Binder residues and the surface they face on a baseplate J-like domain

The most distinctive residue at this site is an aspartate near the end of the target chain. It offers a negative charge at the edge of a surface that is otherwise largely greasy. The target is a bacterial baseplate protein J-like domain-containing protein, possibly one domain of it, and the binder is a 65-residue minibinder.

Target sequence: MANELYLGDAVRNVALGLRVEKTLASLATADMFTVTGECLITLLYGIVTGVGDGGATTIAINEKADSVPICAATTVTSDAVGEVYWVQGDPDLILNGTGQVPVLKIAALLSAFQHSPFIMDGQTGLTIELTQTGDDATHAVKWVLFYIPLEDGANIVAA

Starting binder sequence: SSMTVKELIKRLRELAKEFPDDPEIQMFAQIQLNIADEMIEKGIEDNKRVYKRIEKFIELLEERQ

Predicted structure:
């Protein structure tokens, strides 16, 4: 019997926690997720689902209320469908990208996958916001966030 | 079990060596190790919601041995 524990939702739930997603059909400035209570974000990545129109595009991800960076501003102009971006957990670092490779790989496990989980205390509600500088109208990205609530009532939902 | 987070880390590193050619297991194991390091750094080693997930992940790997 094929073992779904290897590749299934149950294994991802155990390893990463709860999953939420939001697709932005254009990378215009938008609210991505709302965080309530204390959550440990274990992974945040985006997959390009629609090619941009060639307009110059730079994006950043922040805590909206205080403009606290989650990643540094990152040029994503004309990135192709299937490109994967991921948040490294250091707010000074850009989104890491796969260069059109649709699979995250851990070359030697350690040094190629730079990712640190981070904690957000959303209290009664804190917004993760994508900000865009540029004019691309068609660059579509599906954003996926995994998290573990650290207290009762803590959750993350798509904004 | 009453293993500490540091003991879970040690067990997880040992288990991961038994799957050296499985990149998904290596990725998930590394994510668990990074979570455990964050727990220690932030002083939340005893948070049961995170601890139990690491413990369950170890259990899933043990079942695959």
């Amino acid at each position: 019997m094929a073992n779904e524990l290897y590749l299934g939702d149950a294994v991802r739930n155990v390893a990463l926690g709860l999953r939420v997603e939001k697709t932005l059909a254009s990378l215009a400035t938008a609210d991505m997720f709302t965080v309530t209570g204390e959550c440990l974000i274990t992974l945040l990545y985006g997959i390009v689902t629609g090619v941009g129109d060639g307009g110059a595009t730079t994006i950043a991800i922040n805590e909206k209320a205080d403009s606290v960076p989650i990643c540094a501003a990152t040029t994503v102009t004309s990135d192709a469908v299937g490109e994967v971006y991921w948040v490294q957990g250091d707010p000074d670092l850009i989104l890491n990208g796969t260069g059109q490779v649709p699979v995250l790989k851990i070359a030697a496990l350690l040094s190629a996958f730079q990712h640190s989980p981070f904690i957000m205390d959303g209290q009664t509600g804190l917004t993760i916001e994508l900000t865009q500088t540029g004019d691309d109208a068609t660059h579509a990205v599906k954003w996926v966030l995994f998290y573990i609530p650290l207290e009762d009532g803590a959750n993350i939902v798509a904004a | 079990s009453s293993m500490t987070v540091k003991e879970l880390i040690k067990r997880l590193r040992e288990l991961a060596k038994e799957f050296p050619d499985d990149p998904e297991i290596q990725m998930f194991a590394q994510i668990q190790l990074n979570i455990a390091d964050e727990m220690i750094e932030k002083g939340i080693e005893d948070n049961k919601r995170v601890y139990k997930r690491i413990e369950k992940f170890i259990e899933l790997l043990e079942e695959r041995q």

That aspartate is D152, and in the starting model it formed a salt bridge with binder R49. The rest of the site comprised a target helix running from A10 to L16, strand residues such as L40, T42 and I148, and loop residues including H115, P117 and L150. The binder covered it with its second and third helices plus the loop between them. F28, I31 and Q32 on helix 2 faced the target helix, as did K56, F57 and L60 on helix 3. Every structure here is a model, and every outcome is a computed prediction about the interface, not a measured affinity.

Each variant below was built on the incumbent, meaning the best design up to that point.

1. Basically, Q32R pushed predicted binding sharply downward, so the incumbent stayed. Q32, on binder helix 2, had used its side chain to hydrogen-bond the backbone of target A15 while also resting against that residue. No reliable placement of R32 was modelled. A likely reason is that a longer, charged side chain suits this spot beside small A15 poorly.

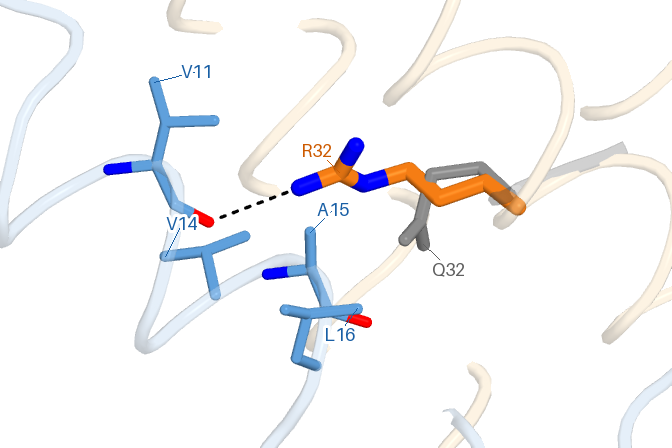
Q32R on the binder, with the old side chain in gray, the new one in orange and target residues V11, V14, A15 and L16 in blue. Here and below, any dashes link polar atoms that lie close in one sampled model; only those that persist from model to model count as bonds in the text.

2. I31A appeared detrimental to predicted binding, and the incumbent was kept. I31 sits mid-helix 2, where it had touched target L16, F113 and H115. The variant's interface was not modelled with confidence, so its new contacts can't be read. The simplest inference is that alanine was too small to fill the space isoleucine had occupied.

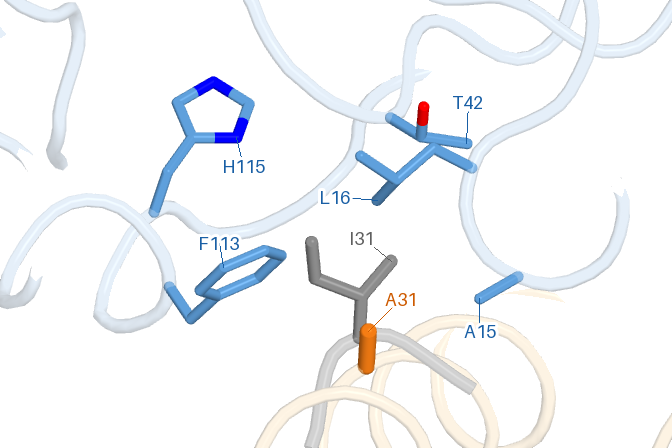
I31A on the binder, shown with target residues A15, L16, T42, F113 and H115.

3. Under K42V, the predicted affinity of this binder did not move, and the mutation was not carried forward. K42, toward the end of helix 2, had lain against target I119. V42 kept only a marginal touch on the same residue. That contact probably contributed little, since weakening it cost nothing noticeable.

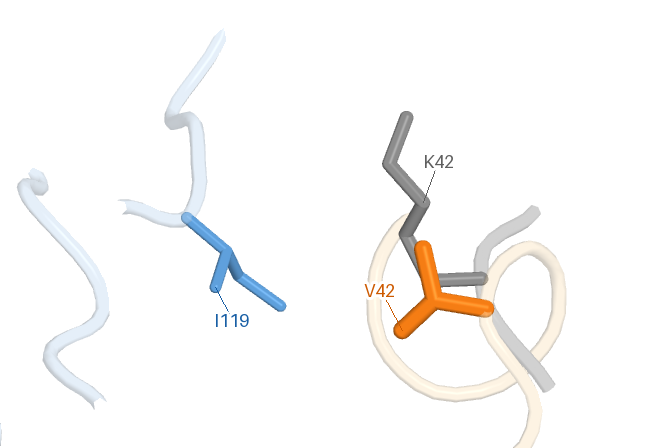
K42V on the binder, shown with target residue I119.

4. Basically, E24R pushed predicted binding nowhere, and the incumbent stayed. E24, near the start of helix 2, had contacted target L7. R24 held no lasting contact with the target, while binder E38 picked one up with I119. Even a full charge reversal was tolerated here, which suggests that the interface did not lean heavily on this position.

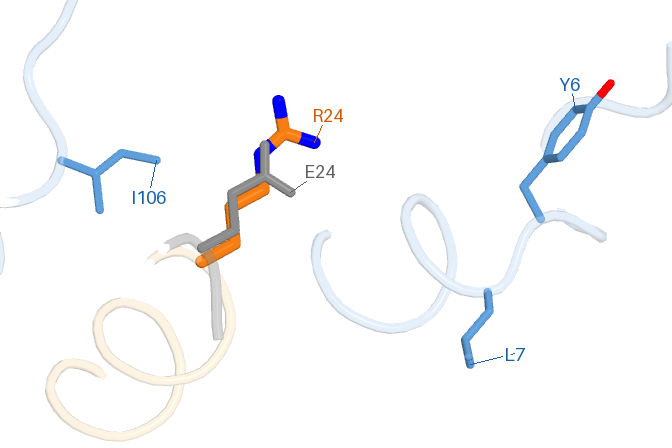
E24R on the binder, shown with target residues Y6, L7 and I106.

5. R49F appeared detrimental to predicted binding, so R49 was retained. At the start of helix 3, R49 had touched target L150 and E151 and paired its positive charge with D152. F49 still lay against P149, L150, E151 and D152, and binder M27 gained L109, but V50 lost L40. Plenty of contact remained at position 49, so the missing charge is the likelier problem: phenylalanine cannot form a salt bridge with an aspartate.

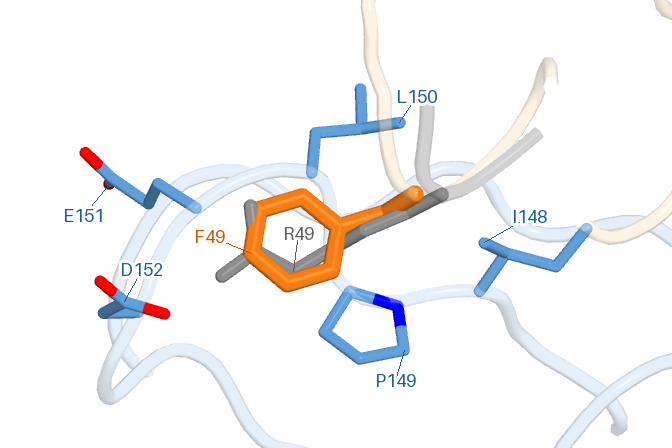
R49F on the binder, shown with target residues I148, P149, L150, E151 and D152.

6. Under K56P, the predicted affinity of this binder moved downward, and the incumbent was unchanged. K56, in the middle of helix 3, had rested against target V14. No trustworthy interface was modelled for the proline variant. Proline is a poor fit inside a helix, so a disturbed helix 3 is a reasonable suspect, though the model cannot confirm it.

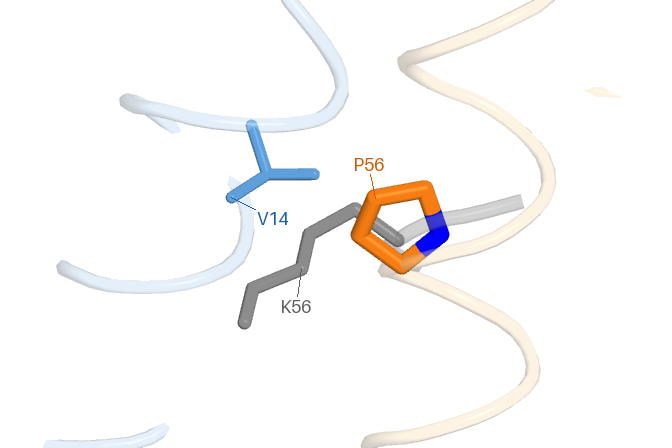
K56P on the binder, shown with target residue V14.

7. Basically, F28E pushed predicted binding sharply downward, and F28 was kept. On helix 2, F28 had covered target V11, R12, A15 and L16. The glutamate variant gave no dependable arrangement to compare with that. Placing a negative charge against a mostly nonpolar patch is the probable fault.

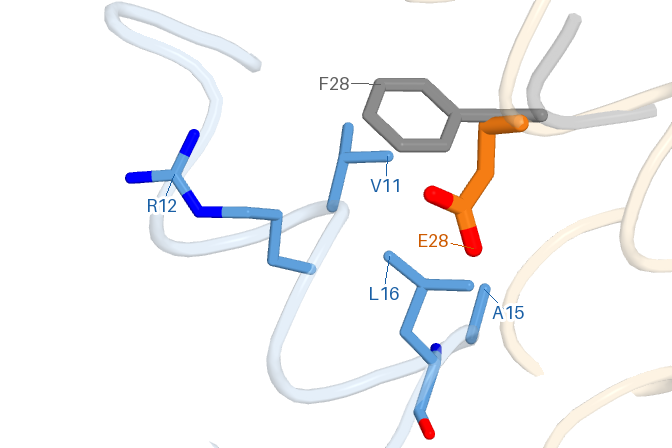
F28E on the binder, shown with target residues V11, R12, A15 and L16.

8. E63D appeared inconsequential for predicted binding, and it was not adopted. E63 is near the end of helix 3 and had no steady contact with the target, and neither did D63. The mutation kept the negative charge and shortened the side chain slightly, at a position that seems to lie outside the working interface.

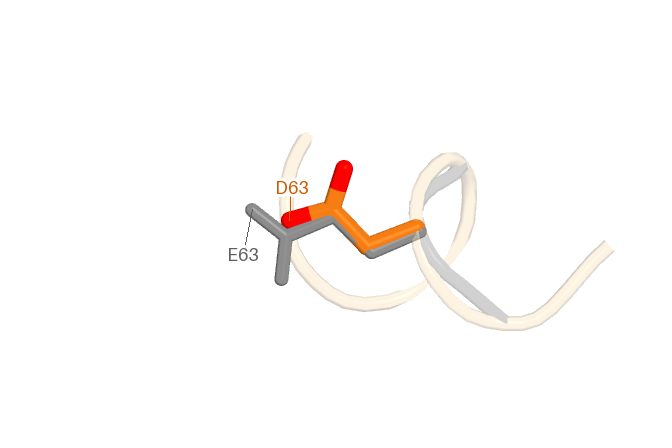
E63D, with the old binder laid onto the new pose; no target residue is close enough to be drawn.

9. Under F28M, the predicted affinity of this binder moved upward, and the variant became the new incumbent. F28 had reached V11, R12, A15 and L16 on the target helix, while M28 was modelled against A15 and L16 only. Contact was therefore narrower, yet the prediction improved. The contacts don't explain the gain; they show only that a nonpolar residue without an aromatic ring was acceptable here.

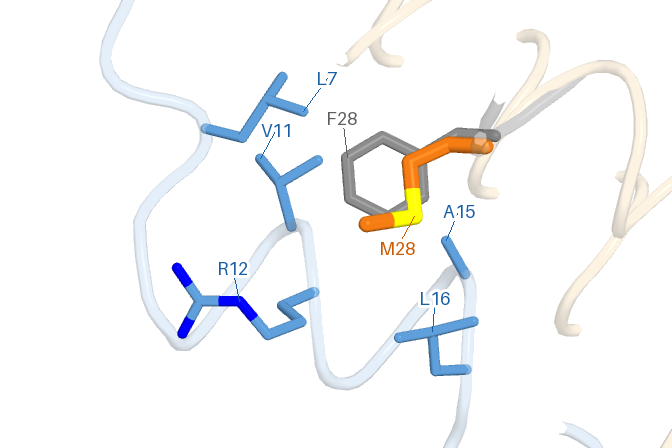
F28M on the binder, shown with target residues L7, V11, R12, A15 and L16.

10. Basically, M28L pushed predicted binding upward again, and L28 was carried forward. The methionine had touched target A15 and L16; the leucine kept both and added R12. Leucine is nonpolar like its predecessor, so it still suited the greasy face of the target helix, and the extra contact may have helped.

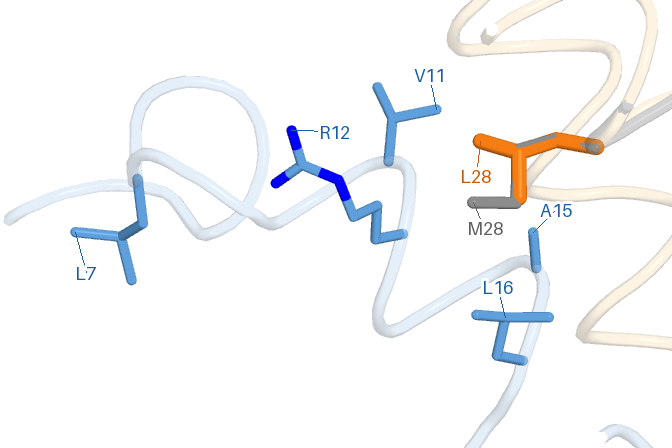
M28L on the binder, shown with target residues L7, V11, R12, A15 and L16.

11. E38W appeared detrimental to predicted binding, so the incumbent with L28 stayed. E38, on helix 2, had made only glancing contact with target L40, P117, F118 and I119. W38 settled more firmly against I119, but binder N47 lost its hydrogen bond to the backbone of L150. One plausible reading is that the much larger side chain gained local contact at the expense of the interface nearby.

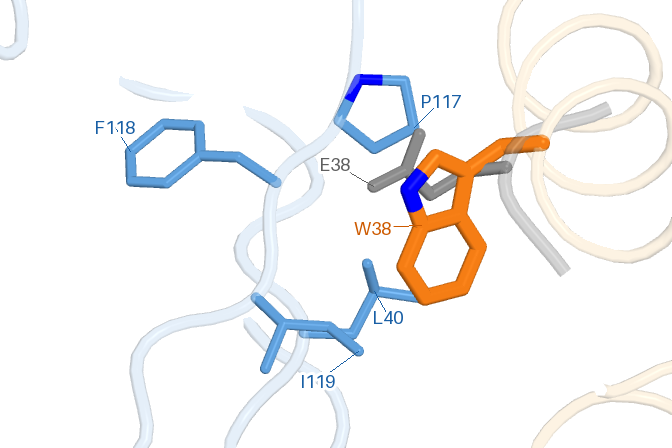
E38W on the binder, shown with target residues L40, P117, F118 and I119.

12. Under L60M, the predicted affinity of this binder moved upward, and M60 joined L28 in the incumbent. L60, on helix 3, had contacted V11 and V14 on the target helix. M60 held both and also reached A10. Methionine's long, nonpolar side chain probably suits this run of small and medium nonpolar residues.

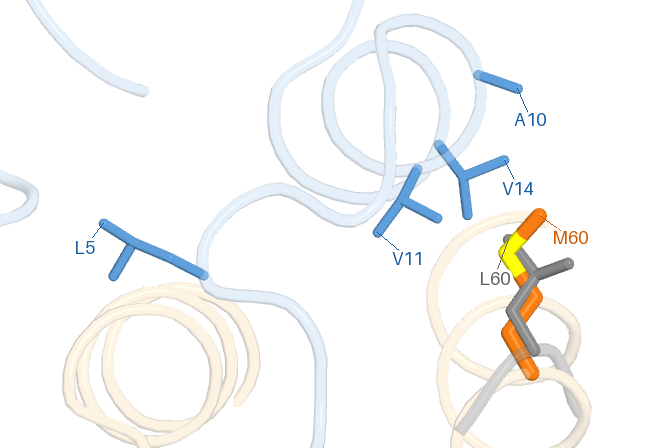
L60M on the binder, shown with target residues L5, A10, V11 and V14.

13. Basically, N34S pushed predicted binding nowhere, and N34 remained. In the incumbent, this helix 2 residue had hydrogen-bonded both the backbone and the side chain of target H115, and had lain against H115 and P117. S34 kept the backbone bond and the P117 contact, while binder M27 gained W86. The small polar serine evidently preserved enough, so the additional bond to H115 looks dispensable.

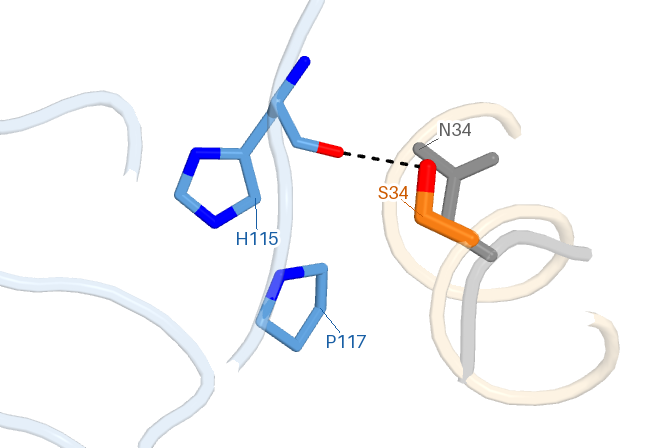
N34S on the binder, shown with target residues H115 and P117.

14. N47R appeared detrimental to predicted binding, and the incumbent held. N47, in the loop between helices 2 and 3, had hydrogen-bonded the backbone of target L150 through its side chain. R47 found no lasting partner on the target, although binder R53 gained contact with V14. Loss of that hydrogen bond is the likely cost, and the larger, charged arginine did not replace it.

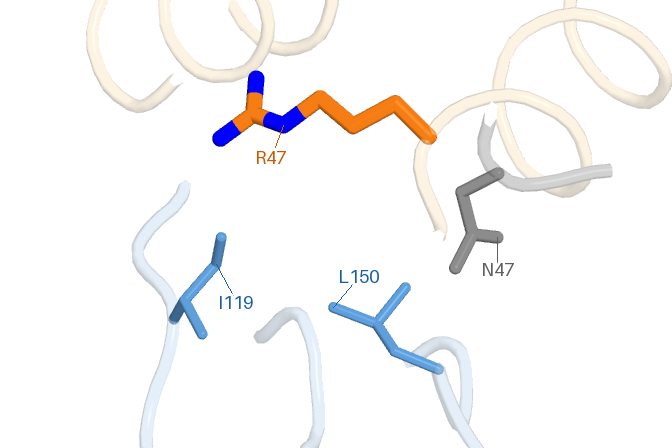
N47R on the binder, shown with target residues I119 and L150.

15. Under N34L, the predicted affinity of this binder did not move, and N34 was again retained. The asparagine's hydrogen bonds to H115 disappeared, but L34 lay against target F113 and P117, and binder E38 gained I119. Nonpolar contact may have made up for the lost polar contact, which fits a position that also accepted serine.

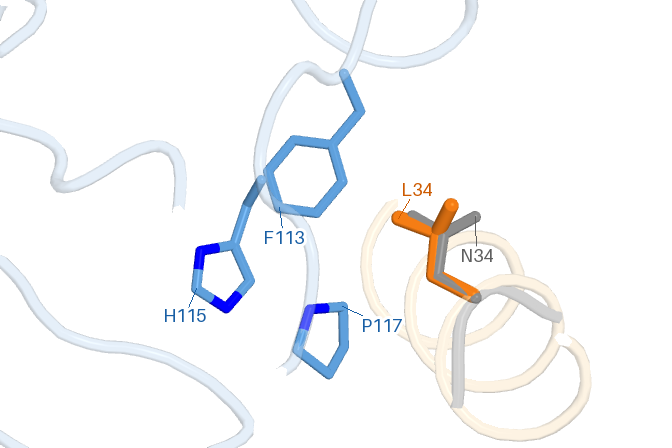
N34L on the binder, shown with target residues F113, H115 and P117.

16. Basically, R49L pushed predicted binding sharply downward, leaving the incumbent in place. R49 had touched L150, E151 and D152 on the target, with a salt bridge to D152. L49 only grazed P149 and L150, and binder V50 lost L40. As with phenylalanine at this position, the uncharged replacement could not pair with D152, which is the probable reason for the drop.

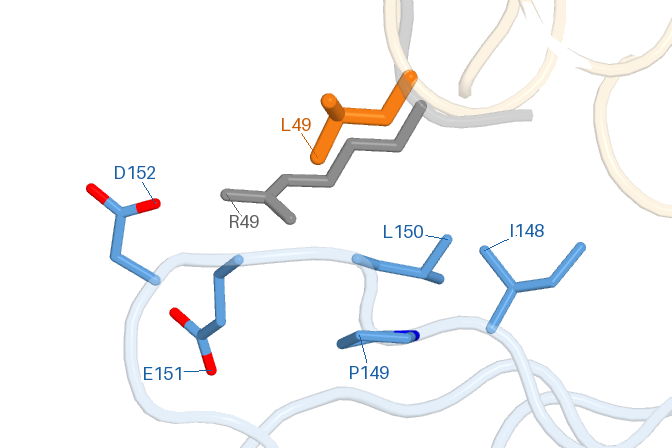
R49L on the binder, shown with target residues I148, P149, L150, E151 and D152.

17. Q32N appeared beneficial to predicted binding, and N32 entered the incumbent beside L28 and M60. Both the glutamine and the asparagine hydrogen-bonded the backbone of target A15 and rested against that residue. The listed contacts are thus identical and don't account for the gain. Perhaps the shorter side chain, with the same amide group, simply fits better beside A15.

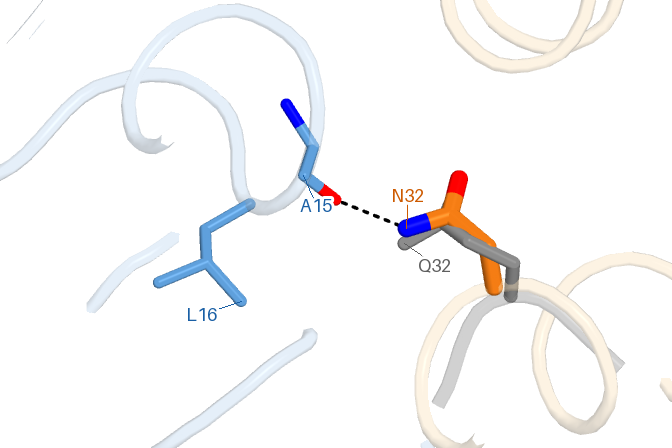
Q32N on the binder, shown with target residues A15 and L16.

18. Under P23G, the predicted affinity of this binder did not move, and P23 stayed. This residue begins helix 2 and had no steady contact with the target. G23 made just a faint approach to target I106 and A107. With so little contact before or after, an unchanged prediction is unsurprising.

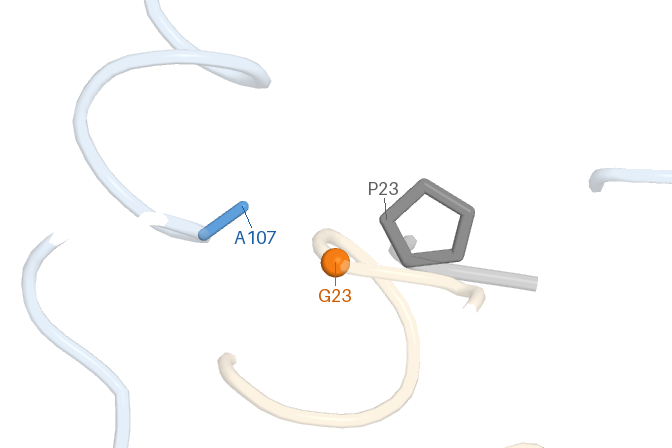
P23G on the binder, shown with target residue A107.

19. Basically, R53L pushed predicted binding sharply downward, and the incumbent kept R53. On helix 3, the arginine had hydrogen-bonded the backbone of target N13 and lain against G17 and I148. L53 contacted V14, A15 and I148 instead; elsewhere, I25 gained L7 and R49 gained a hydrogen bond to the backbone of E151. Those gains did not compensate, probably because leucine's nonpolar side chain cannot replace the bond to N13.

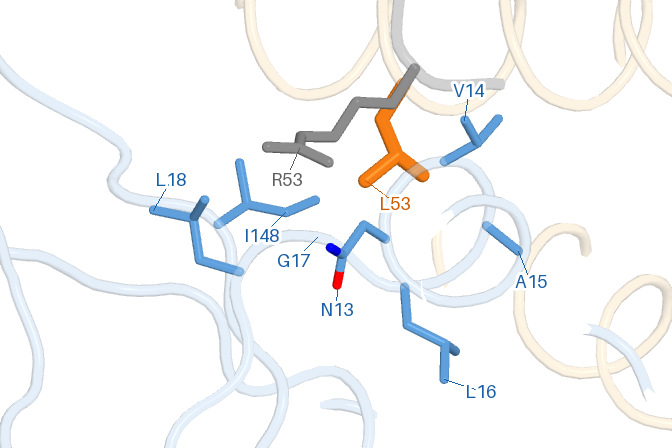
R53L on the binder, shown with target residues N13, V14, A15, L16, G17, L18 and I148.

The overall best design was therefore the starting binder with F28L/Q32N/L60M, predicted to bind far better than the start.

Final binder sequence: SSMTVKELIKRLRELAKEFPDDPEIQMLAQINLNIADEMIEKGIEDNKRVYKRIEKFIEMLEERQ

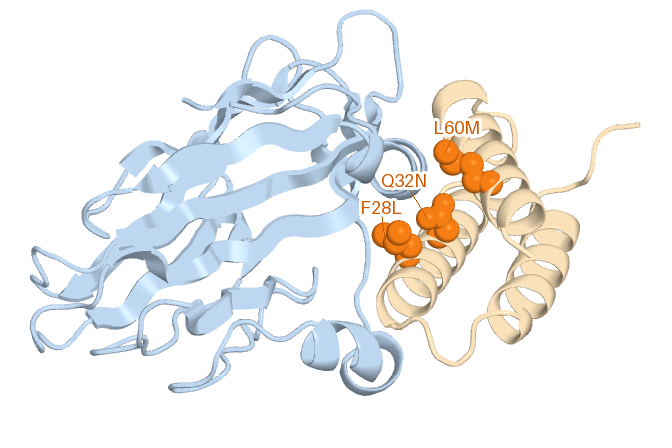
The whole final complex, with the target in pale blue, the binder in pale orange and the side chains that differ from the start as orange spheres.

So what does this target want from a binder? Against the target helix, the predictions favor nonpolar side chains at 28 and 60, with leucine and methionine the best found there, and a negative charge at 28 is to be avoided. Position 31 favors isoleucine over small alanine. Position 32 favors a short amide that bonds to the backbone of A15, not a long, charged arginine.

Around the edges, the predictions favor specific polar partners. R49 should keep its positive charge for D152, since both nonpolar replacements did worse even when one retained broad contact. R53 should keep its bond to the backbone of N13, and N47 its bond to the backbone of L150. Proline at 56 is best avoided, as is tryptophan at 38, though the reasons there are less certain.

Positions 23, 24, 34, 42 and 63 look forgiving toward the changes tried. One caution concerns E24: it forms a salt bridge with target R12 in the final model, but its reversal to arginine was tested only in the starting design, so that earlier tolerance may not carry over.